Designing a nanobody against mannose-6-phosphate isomerase

The target is a cupin-superfamily mannose-6-phosphate isomerase from Actinomycetes, or possibly one domain of it.

Target sequence: MSMLSPGYGDTVVVRAAEAEKLGVPPNTMRLIADGDVTSHALGTHLISLGPGTDGAPPHHHDRSSELFFVVDGSVDLLCGEELVTAERHDVVIVPPRTPHAFGASAGRTAELLVVVAPGVERFPYFRGLFELATGTGSLEQVLEIGRRCDTFIADASGWQALRAASREERR

Starting nanobody, numbered sequentially along the chain: EVQLVESGGGLVQPGRSLTLSCAASGFTDYILLMGWYRQAPGKQRELVAAITAALIAYADSVKGRFTISRDNAKNSIYLQMNSLRPEDTALYYCAAAGVKDVRRYWGQGTQVTVSS

Computed backbone of the complex, before any changes:
């Protein structure tokens, strides 16, 4: 008599032209599917970065792993205490409670598909970052939204040093 | 001690260009927000352009004419201002905020005057 679990959701299709977009070229984020539309199985978004620009600052998640697929270009990632450079079609998977950050490698652009699993909702945080850029939000509120979205910003000093060293090597 | 130093302002004719620069020093944490704001006499300070992490935003009045960029190695931002108009005349301020000290810091400002 038992049926499949009530959390068994429908197929989700998101058309590229209809996905919510934040920012302006060359630094954009395309919000594809947040955790709520996948019954918290996963969330996914696309990030495009201009040459050598930073992406996310150092942070960690308590609940979710985060997968980075390099669609194109080259990205430097902080993974724990190490910098990893990933190229087109490489995959980096960061487990929960592991500090991470990323940015386009020096002189290179990057395009990343990001998947978080399980899908704790993240899009309110991304919208908060954009609202802060437009001058309509506060940093305190954005950081609070981040915590509710399982995102905890950390000290950046180690990352900045590793980033600088990576830039020097590529020169 | 946190310092923000703007430069590049001046008097220019309409239709010309200027580049503003802002260098940040004294931050001990990641600078999450850096941006340009302006204040004309008798008006409130308004956003011109800002970068939060990787995301860039512009005021509608400057889209297509102004371009913000950031050099993280120098903790600096730049504002390329093209096709300047008399209504762009203002005192231009750099602002920045880090993630630990969430207080927004401001520079002294650099004057841009667009006049025939």
């Amino acid at each position: 008599m038992s049926m499949l679990s009530p959390g068994y959701g429908d197929t989700v299709v998101v058309r590229a032209a209809e996905a919510e977009k934040l920012g302006v070229p060359p630094n954009t984020m395309r919000l594809i599917a947040d955790g709520d539309v996948t019954s918290h199985a996963l969330g996914t978004h696309l990030i495009s970065l201009g040459p050598g620009t930073d992406g996310a600052p150092p942070h960690h998640h308590d609940r979710s792993s985060e997968l980075f697929f390099v669609v194109d270009g080259s990205v430097d990632l902080l993974c724990g205490e190490e910098l990893v450079t990933a190229e087109r079609h490489d995959v980096v998977i960061v487990p929960p409670r592991t500090p991470h950050a990323f940015g386009a490698s020096a002189g290179r652009t990057a395009e990343l598909l990001v998947v978080v699993a399980p899908g704790v909702e993240r899009f309110p945080y991304f919208r908060g970052l954009f609202e802060l850029a437009t001058g309509t939000g506060s940093l305190e509120q954005v950081l609070e939204i981040g915590r509710r979205c399982d995102t905890f910003i950390a000290d950046a000093s180690g990352w900045q040093a590793l980033r600088a060293a990576s830039r020097e090597e590529r020169r | 001690e946190v310092q923000l130093v703007e430069s590049g302002g001046g008097l220019v004719q309409p239709g010309r260009s200027l580049t503003l620069s802002c260098a940040a020093s004294g931050f001990t944490d990641y600078i999450l927000l850096m941006g340009w704001y302006r204040q004309a006499p008798g008006k409130q300070r308004e956003l011109v352009a800002a970068i939060t992490a990787a995301l860039i935003a512009y005021a509608d009045s400057v889209k297509g004419r102004f371009t913000i960029s950031r050099d993280n190695a120098k903790n600096s931002i730049y504002l390329q201002m093209n096709s300047l108009r008399p209504e762009d005349t203002a005192l231009y301020y750099c602002a920045a905020a880090g993630v630990k000290d969430v207080r927004r810091y401001w520079g002294q400002g650099t004057q841009v005057t667009v006049s025939s």

Every structure here is computed, and every verdict on binding comes from a prediction rather than a measurement.

Design 1 swaps the binder's valine 99 to threonine in CDR3, where the valine rests on target Ile153. It scores level with the starting sequence, which remains the reference. Threonine keeps the contact, probably because its branched shape resembles valine's.

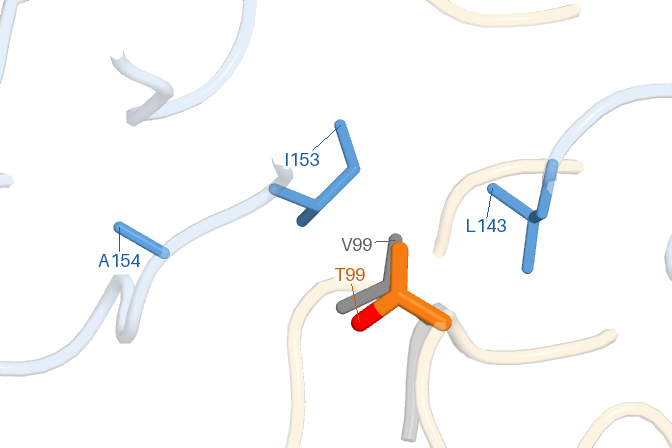
Valine 99 to threonine, with the old side chain in gray, the new one in orange and target Leu143, Ile153 and Ala154 in blue. Dashes in these pictures mark polar contacts in a single prediction; the description keeps to bonds found in a majority of the models.

Design 2 changes leucine 33 to phenylalanine in CDR1. The leucine only grazes target Leu132. This design scores above the reference and replaces it. The ring packs against Leu132, suggesting that it fills a gap beside that helix.

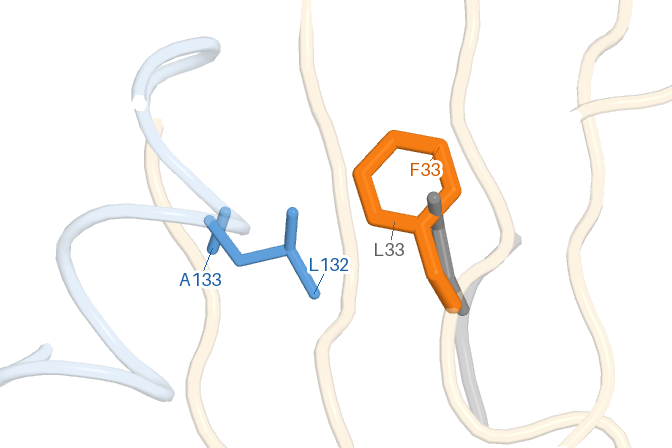
Leucine 33 to phenylalanine, beside target Leu132 and Ala133.

Design 3 combines phenylalanine 33 to glycine with valine 102 to tryptophan in CDR3. The phenylalanine touches target Leu132, and the valine Leu139 and Glu140. The pair scores far below the reference. Tryptophan adds target Leu143, but glycine loses Leu132, and binder Leu32 and Ala57 also shed contacts. Either the missing ring or the added bulk could be responsible.

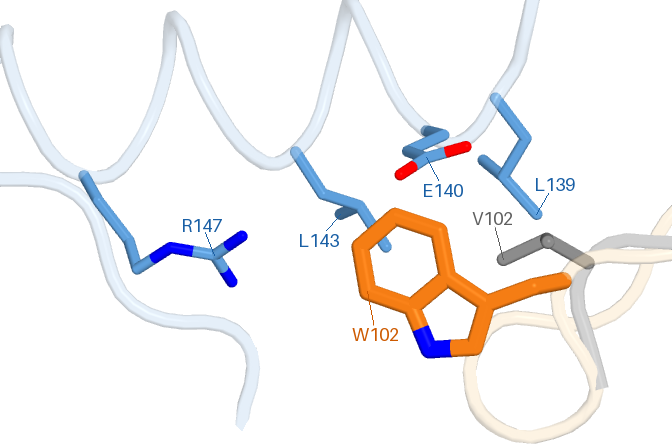
Valine 102 to tryptophan, with target Leu139, Glu140, Leu143 and Arg147.

Design 4 swaps leucine 32 to valine in CDR1, where the leucine spans target Leu129 and Leu139. It lands far below the reference. Valine retains only Leu139, so it is probably too short to bridge these hydrophobic residues.

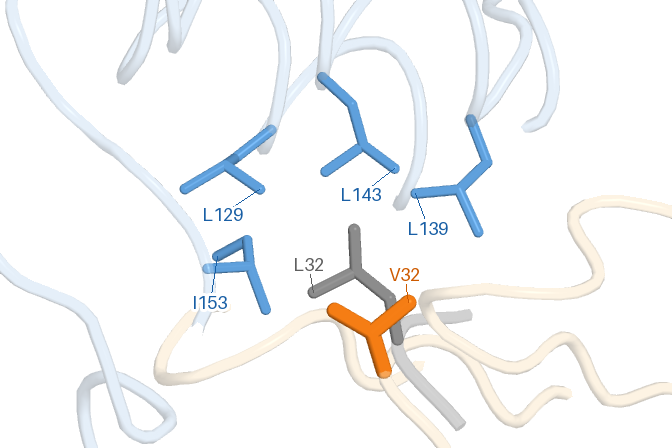
Leucine 32 to valine, among target Leu129, Leu139, Leu143 and Ile153.

Design 5 makes two CDR3 swaps, valine 102 to serine and arginine 104 to leucine. The valine lies against target Leu139 and Glu140, while the arginine brushes Leu132 and Gly137. The result roughly ties the reference, and neither swap is kept. Serine holds only Glu140 and leucine finds no lasting partner, suggesting that both positions are peripheral.

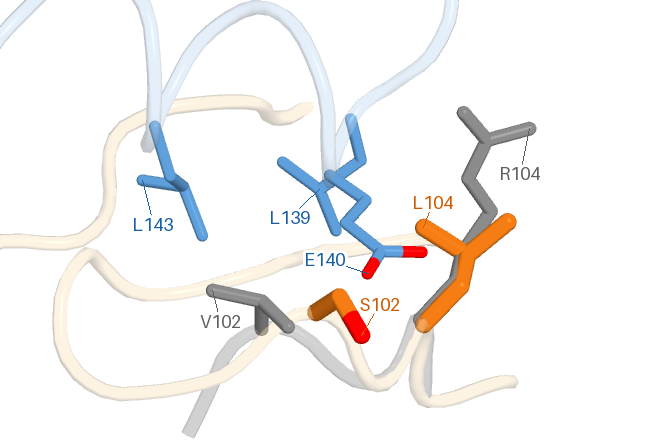
Valine 102 to serine and arginine 104 to leucine, with the old binder overlaid on the new pose near target Leu139, Glu140 and Leu143.

Design 6 pairs tyrosine 30 to threonine in CDR1 with valine 99 to threonine. The tyrosine contacts target Pro57 and Ala156, and the valine Ile153. Scoring above the reference, this design takes its place. Binder Thr30 meets target Ile153 and hydrogen-bonds to the backbone of Ala154, while binder Thr99 adds target Leu143 and binder Ala53 gains target Leu129. A small hydroxyl group plausibly suits the exposed loop backbone. The swap at 99 was neutral alone in an earlier background, which points toward position 30, though the two may cooperate.

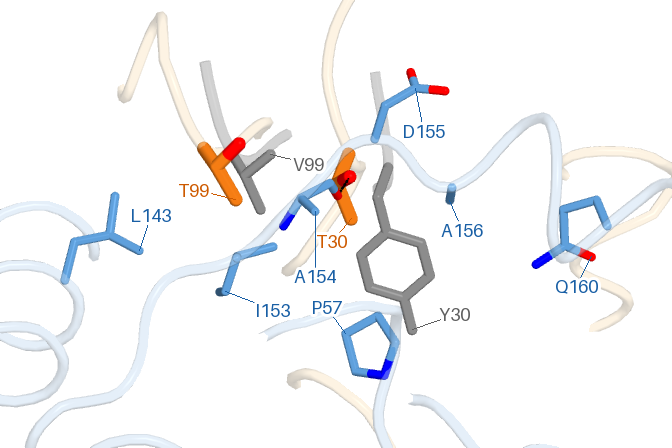
Tyrosine 30 to threonine and valine 99 to threonine, near target Pro57, Leu143, Ile153, Ala154 and Ala156.

Design 7 changes alanine 53 to phenylalanine in CDR2 and threonine 99 to phenylalanine. The alanine sits on target Leu129, and the threonine on Leu143 and Ile153. It scores far below the reference. Both rings keep those partners, and binder Phe53 adds target Pro57, but binder Thr30 slips off target Ile153. One or both rings may be too large for the existing fit.

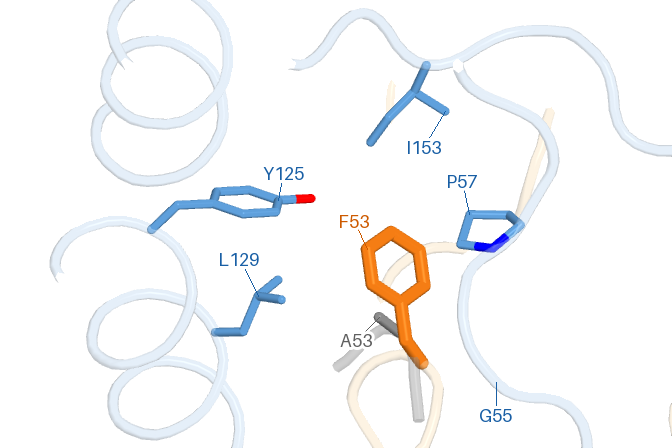
Alanine 53 to phenylalanine, with target Gly55, Pro57, Tyr125, Leu129 and Ile153.

Design 8 swaps phenylalanine 33 to threonine and, in CDR2, alanine 57 to valine. The ring covers target Leu132, and the alanine faces Phe130, Ala133 and Thr134. The combination falls far below the reference. Both new residues keep the same partners, so those contacts do not explain the drop. Thinner packing at 33 or crowding at 57 might.

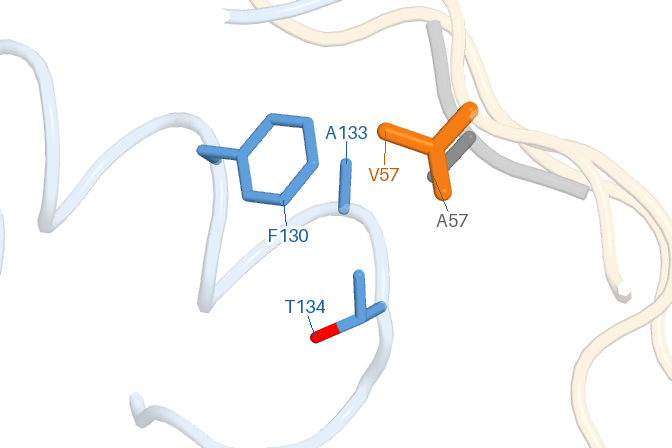
Alanine 57 to valine, facing target Phe130, Ala133 and Thr134.

Design 9 joins leucine 55 to phenylalanine with alanine 57 to valine, both in CDR2. The leucine touches target Leu22, Met29 and Phe130, and the alanine Phe130, Ala133 and Thr134. The score is far below the reference. Phenylalanine adds target Leu129 and valine keeps alanine's partners, but binder Ile56, between them, loses target Val24. Extra volume may displace the loop. Valine 57 is shared with design 8, which makes it a suspect without isolating it.

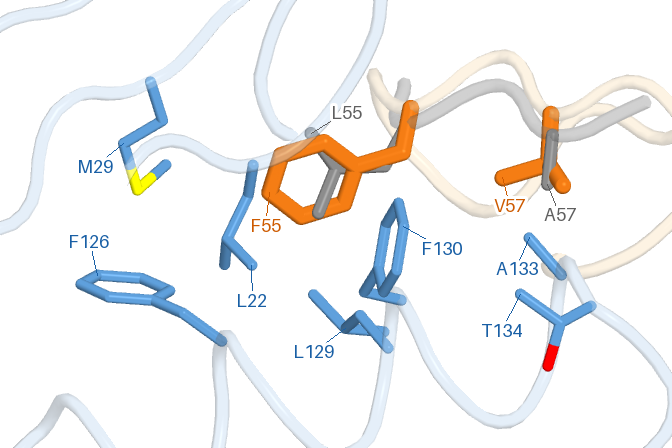
Leucine 55 to phenylalanine and alanine 57 to valine, with target Leu22, Met29, Leu129, Phe130, Ala133 and Thr134.

Design 10 changes phenylalanine 33 to valine and tyrosine 58 to leucine, the latter in CDR2. The rings rest on target Leu132 and Val24, respectively. This comes out far below the reference. Valine still reaches Leu132, but leucine only skims Val24, and binder Thr52 loses its hydrogen bonds. Removing either ring could loosen the packing.

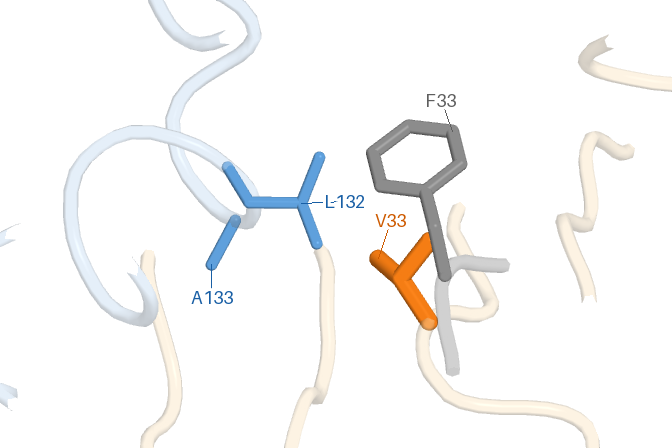
Phenylalanine 33 to valine, next to target Leu132 and Ala133.

Design 11 swaps threonine 30 to glycine and phenylalanine 33 to leucine. The threonine engages target Ile153 and the Ala154 backbone, and the phenylalanine Leu132. Together they score far below the reference. Glycine gives up both interactions and merely brushes target Ala156, while leucine stays on Leu132. The lost hold on the loop and the missing ring may both contribute.

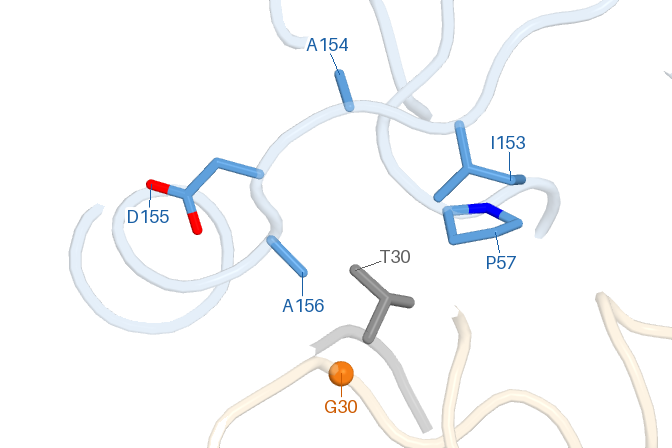
Threonine 30 to glycine, near target Pro57 and the stretch from Ile153 to Ala156.

Design 12 changes only phenylalanine 33 to tyrosine, opposite target Leu132. It scores about even with the reference, so phenylalanine stays. Tyrosine preserves the contact, suggesting that the ring is what matters and that a hydroxyl can be accommodated.

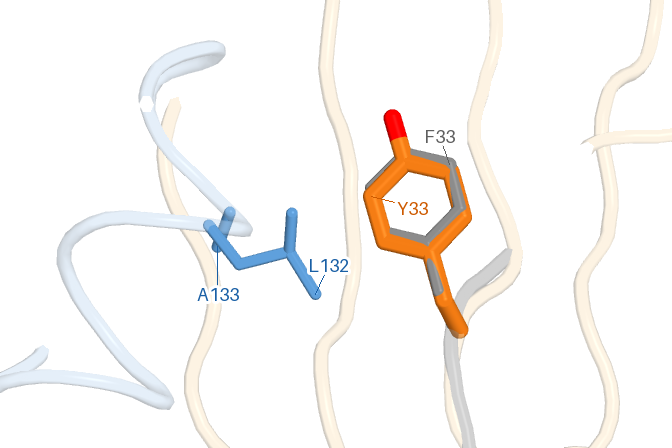
Phenylalanine 33 to tyrosine, beside target Leu132 and Ala133.

Design 13 swaps alanine 54 to methionine in CDR2 and alanine 97 to methionine in CDR3. The first alanine touches target Gly55 and hydrogen-bonds through its backbone to Asn27, while the second scarcely reaches Leu139. The design scores above the reference, and both swaps carry forward. Binder Met54 keeps its interactions and extends across target Asn27, Thr28, Met29, Ile47 and Leu49, all on strands. Binder Met97 settles against target Leu132 and Leu139. Long, flexible side chains probably fill space the alanines left empty, though their separate contributions are unknown.

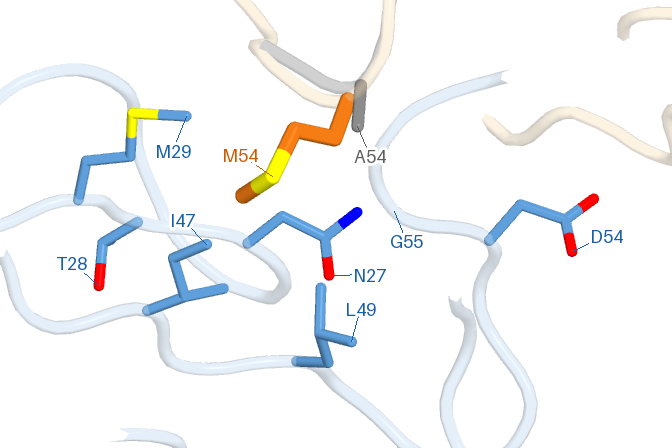
Alanine 54 to methionine, among target Asn27, Thr28, Met29, Ile47, Leu49 and Gly55.

Design 14 combines phenylalanine 33 to leucine with arginine 104 to glutamate. The phenylalanine lies on target Leu132, and the arginine now has no stable partner. It scores below the reference. Leucine keeps Leu132 and glutamate remains unengaged, while binder framework residues Asn72 and Ala73 lose some contact. The drop fits the earlier preference for a ring at 33, although the charge reversal may also matter.

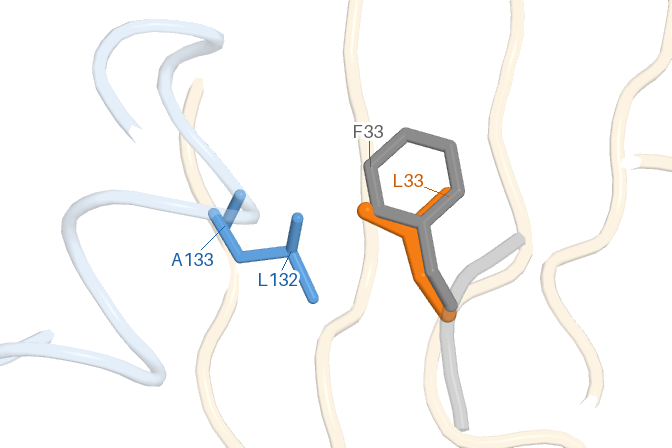
Phenylalanine 33 to leucine, with target Leu132 and Ala133.

Design 15 changes alanine 50 to aspartate in CDR2 and glycine 98 to glutamate in CDR3. The alanine meets target Ala133, and the glycine lightly touches Leu139. The result sits far below the reference. Those contacts persist, but binder Phe33 and Ala57 come away from target Leu132 and Phe130, respectively. Burying a carboxylate against this nonpolar surface is probably costly, and losing glycine's flexibility could hurt too.

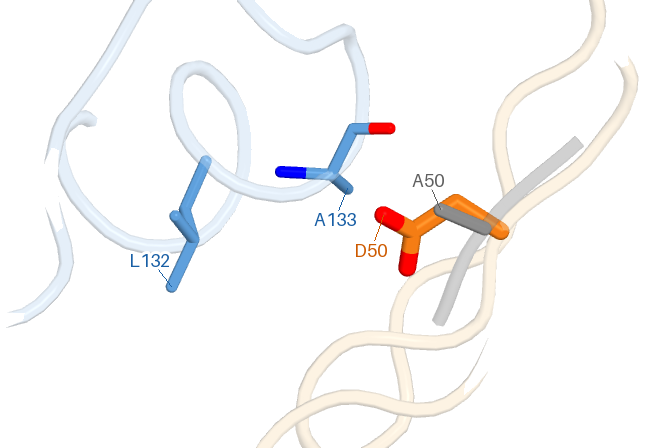
Alanine 50 to aspartate, opposite target Leu132 and Ala133.

Design 16 swaps alanine 50 to glycine and threonine 52 to serine in CDR2. The alanine touches target Ala133. The threonine packs against target Leu129 and Leu132 and hydrogen-bonds to the backbones of Leu129 and Ala133. The score is essentially unchanged, and the reference stands. Glycine nearly loses Ala133, while serine touches all three residues and keeps the bond to Leu129. Smaller side chains seem acceptable this close to the helix.

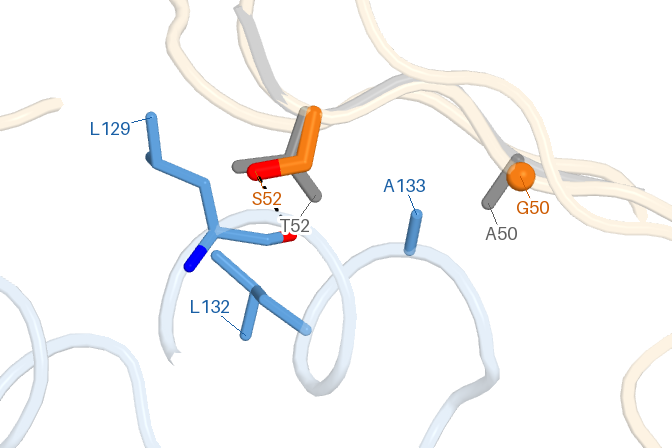
Threonine 52 to serine and alanine 50 to glycine, along target Leu129, Leu132 and Ala133.

Design 17 changes threonine 52 to arginine, at the same contact with target Leu129, Leu132 and Ala133. It scores far below the reference. The prediction yields no reliable arrangement of the complex, so new contacts cannot be assigned. A long, charged side chain probably has no room here.

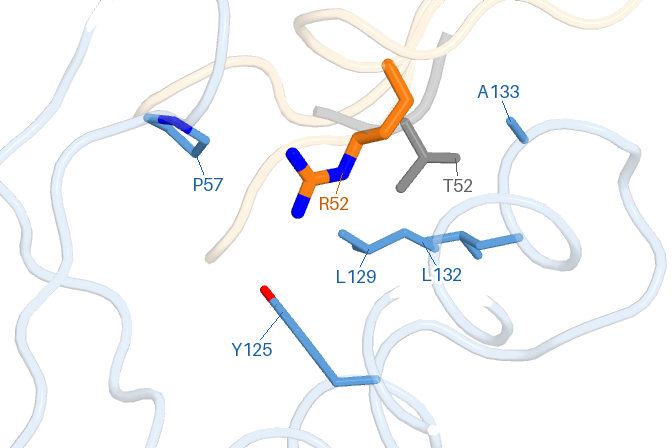
Threonine 52 to arginine, with target Pro57, Tyr125, Leu129, Leu132 and Ala133.

Design 18 swaps threonine 52 to alanine, where the threonine hydrogen-bonds to target Leu129 and Ala133. It scores on a par with the reference, and threonine is retained. Alanine packs against Leu129, Leu132 and Ala133 without either bond. Small size therefore appears to matter more than hydrogen bonding, and losing these bonds is unlikely to explain the earlier drops by itself.

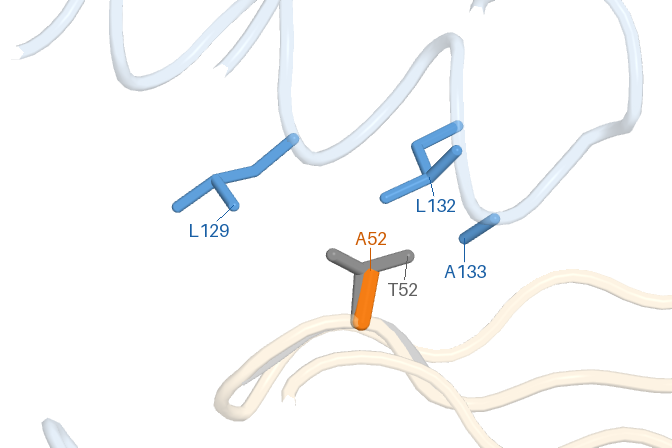
Threonine 52 to alanine, against target Leu129, Leu132 and Ala133.

The best overall is design 13, which scores far above the start and has a confidently predicted interface. It carries tyrosine 30 to threonine, leucine 33 to phenylalanine, alanine 54 to methionine, alanine 97 to methionine and valine 99 to threonine.

Final sequence: EVQLVESGGGLVQPGRSLTLSCAASGFTDTILFMGWYRQAPGKQRELVAAITAMLIAYADSVKGRFTISRDNAKNSIYLQMNSLRPEDTALYYCAAMGTKDVRRYWGQGTQVTVSS

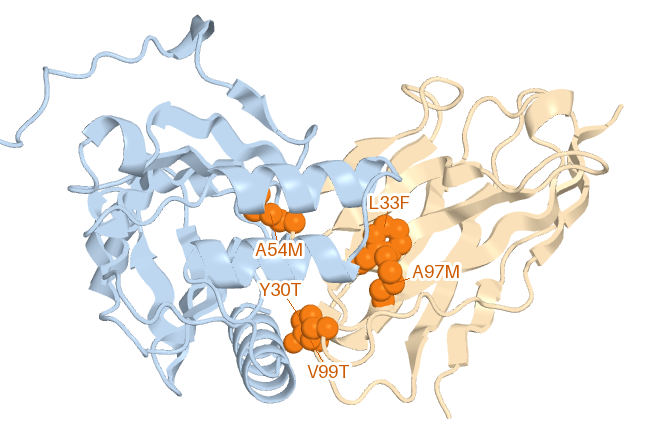
The final complex, with the target in pale blue, the binder in pale orange and the side chains that differ from the start as orange spheres.

The predictions favor a binder that covers the target's helical patch of Leu129, Phe130, Leu132, Ala133 and Leu139 with hydrophobic side chains sized to each site. On the binder, that means leucine rather than valine at 32, phenylalanine or tyrosine at 33, and threonine, serine or alanine at 52. Paired swaps also support methionines at 54 and 97, reaching the target's strands and helices, and threonine at 30, beside the loop at target Ile153 and Ala154. Binder position 99 accepts valine or threonine, while 102 and 104 tolerate serine and leucine together.

The clearest things to avoid are a shortened side chain at binder position 32, loss of the ring at 33 and arginine at 52. With less certainty, because these swaps came in pairs, the predictions disfavor extra bulk at 53, 55, 57, 99 or 102, acidic residues at 50 or 98, glycine at 30 and leucine at 58. Larger side chains appear to improve predicted binding where there is a gap to fill, while residues already snug against the helix are best kept small.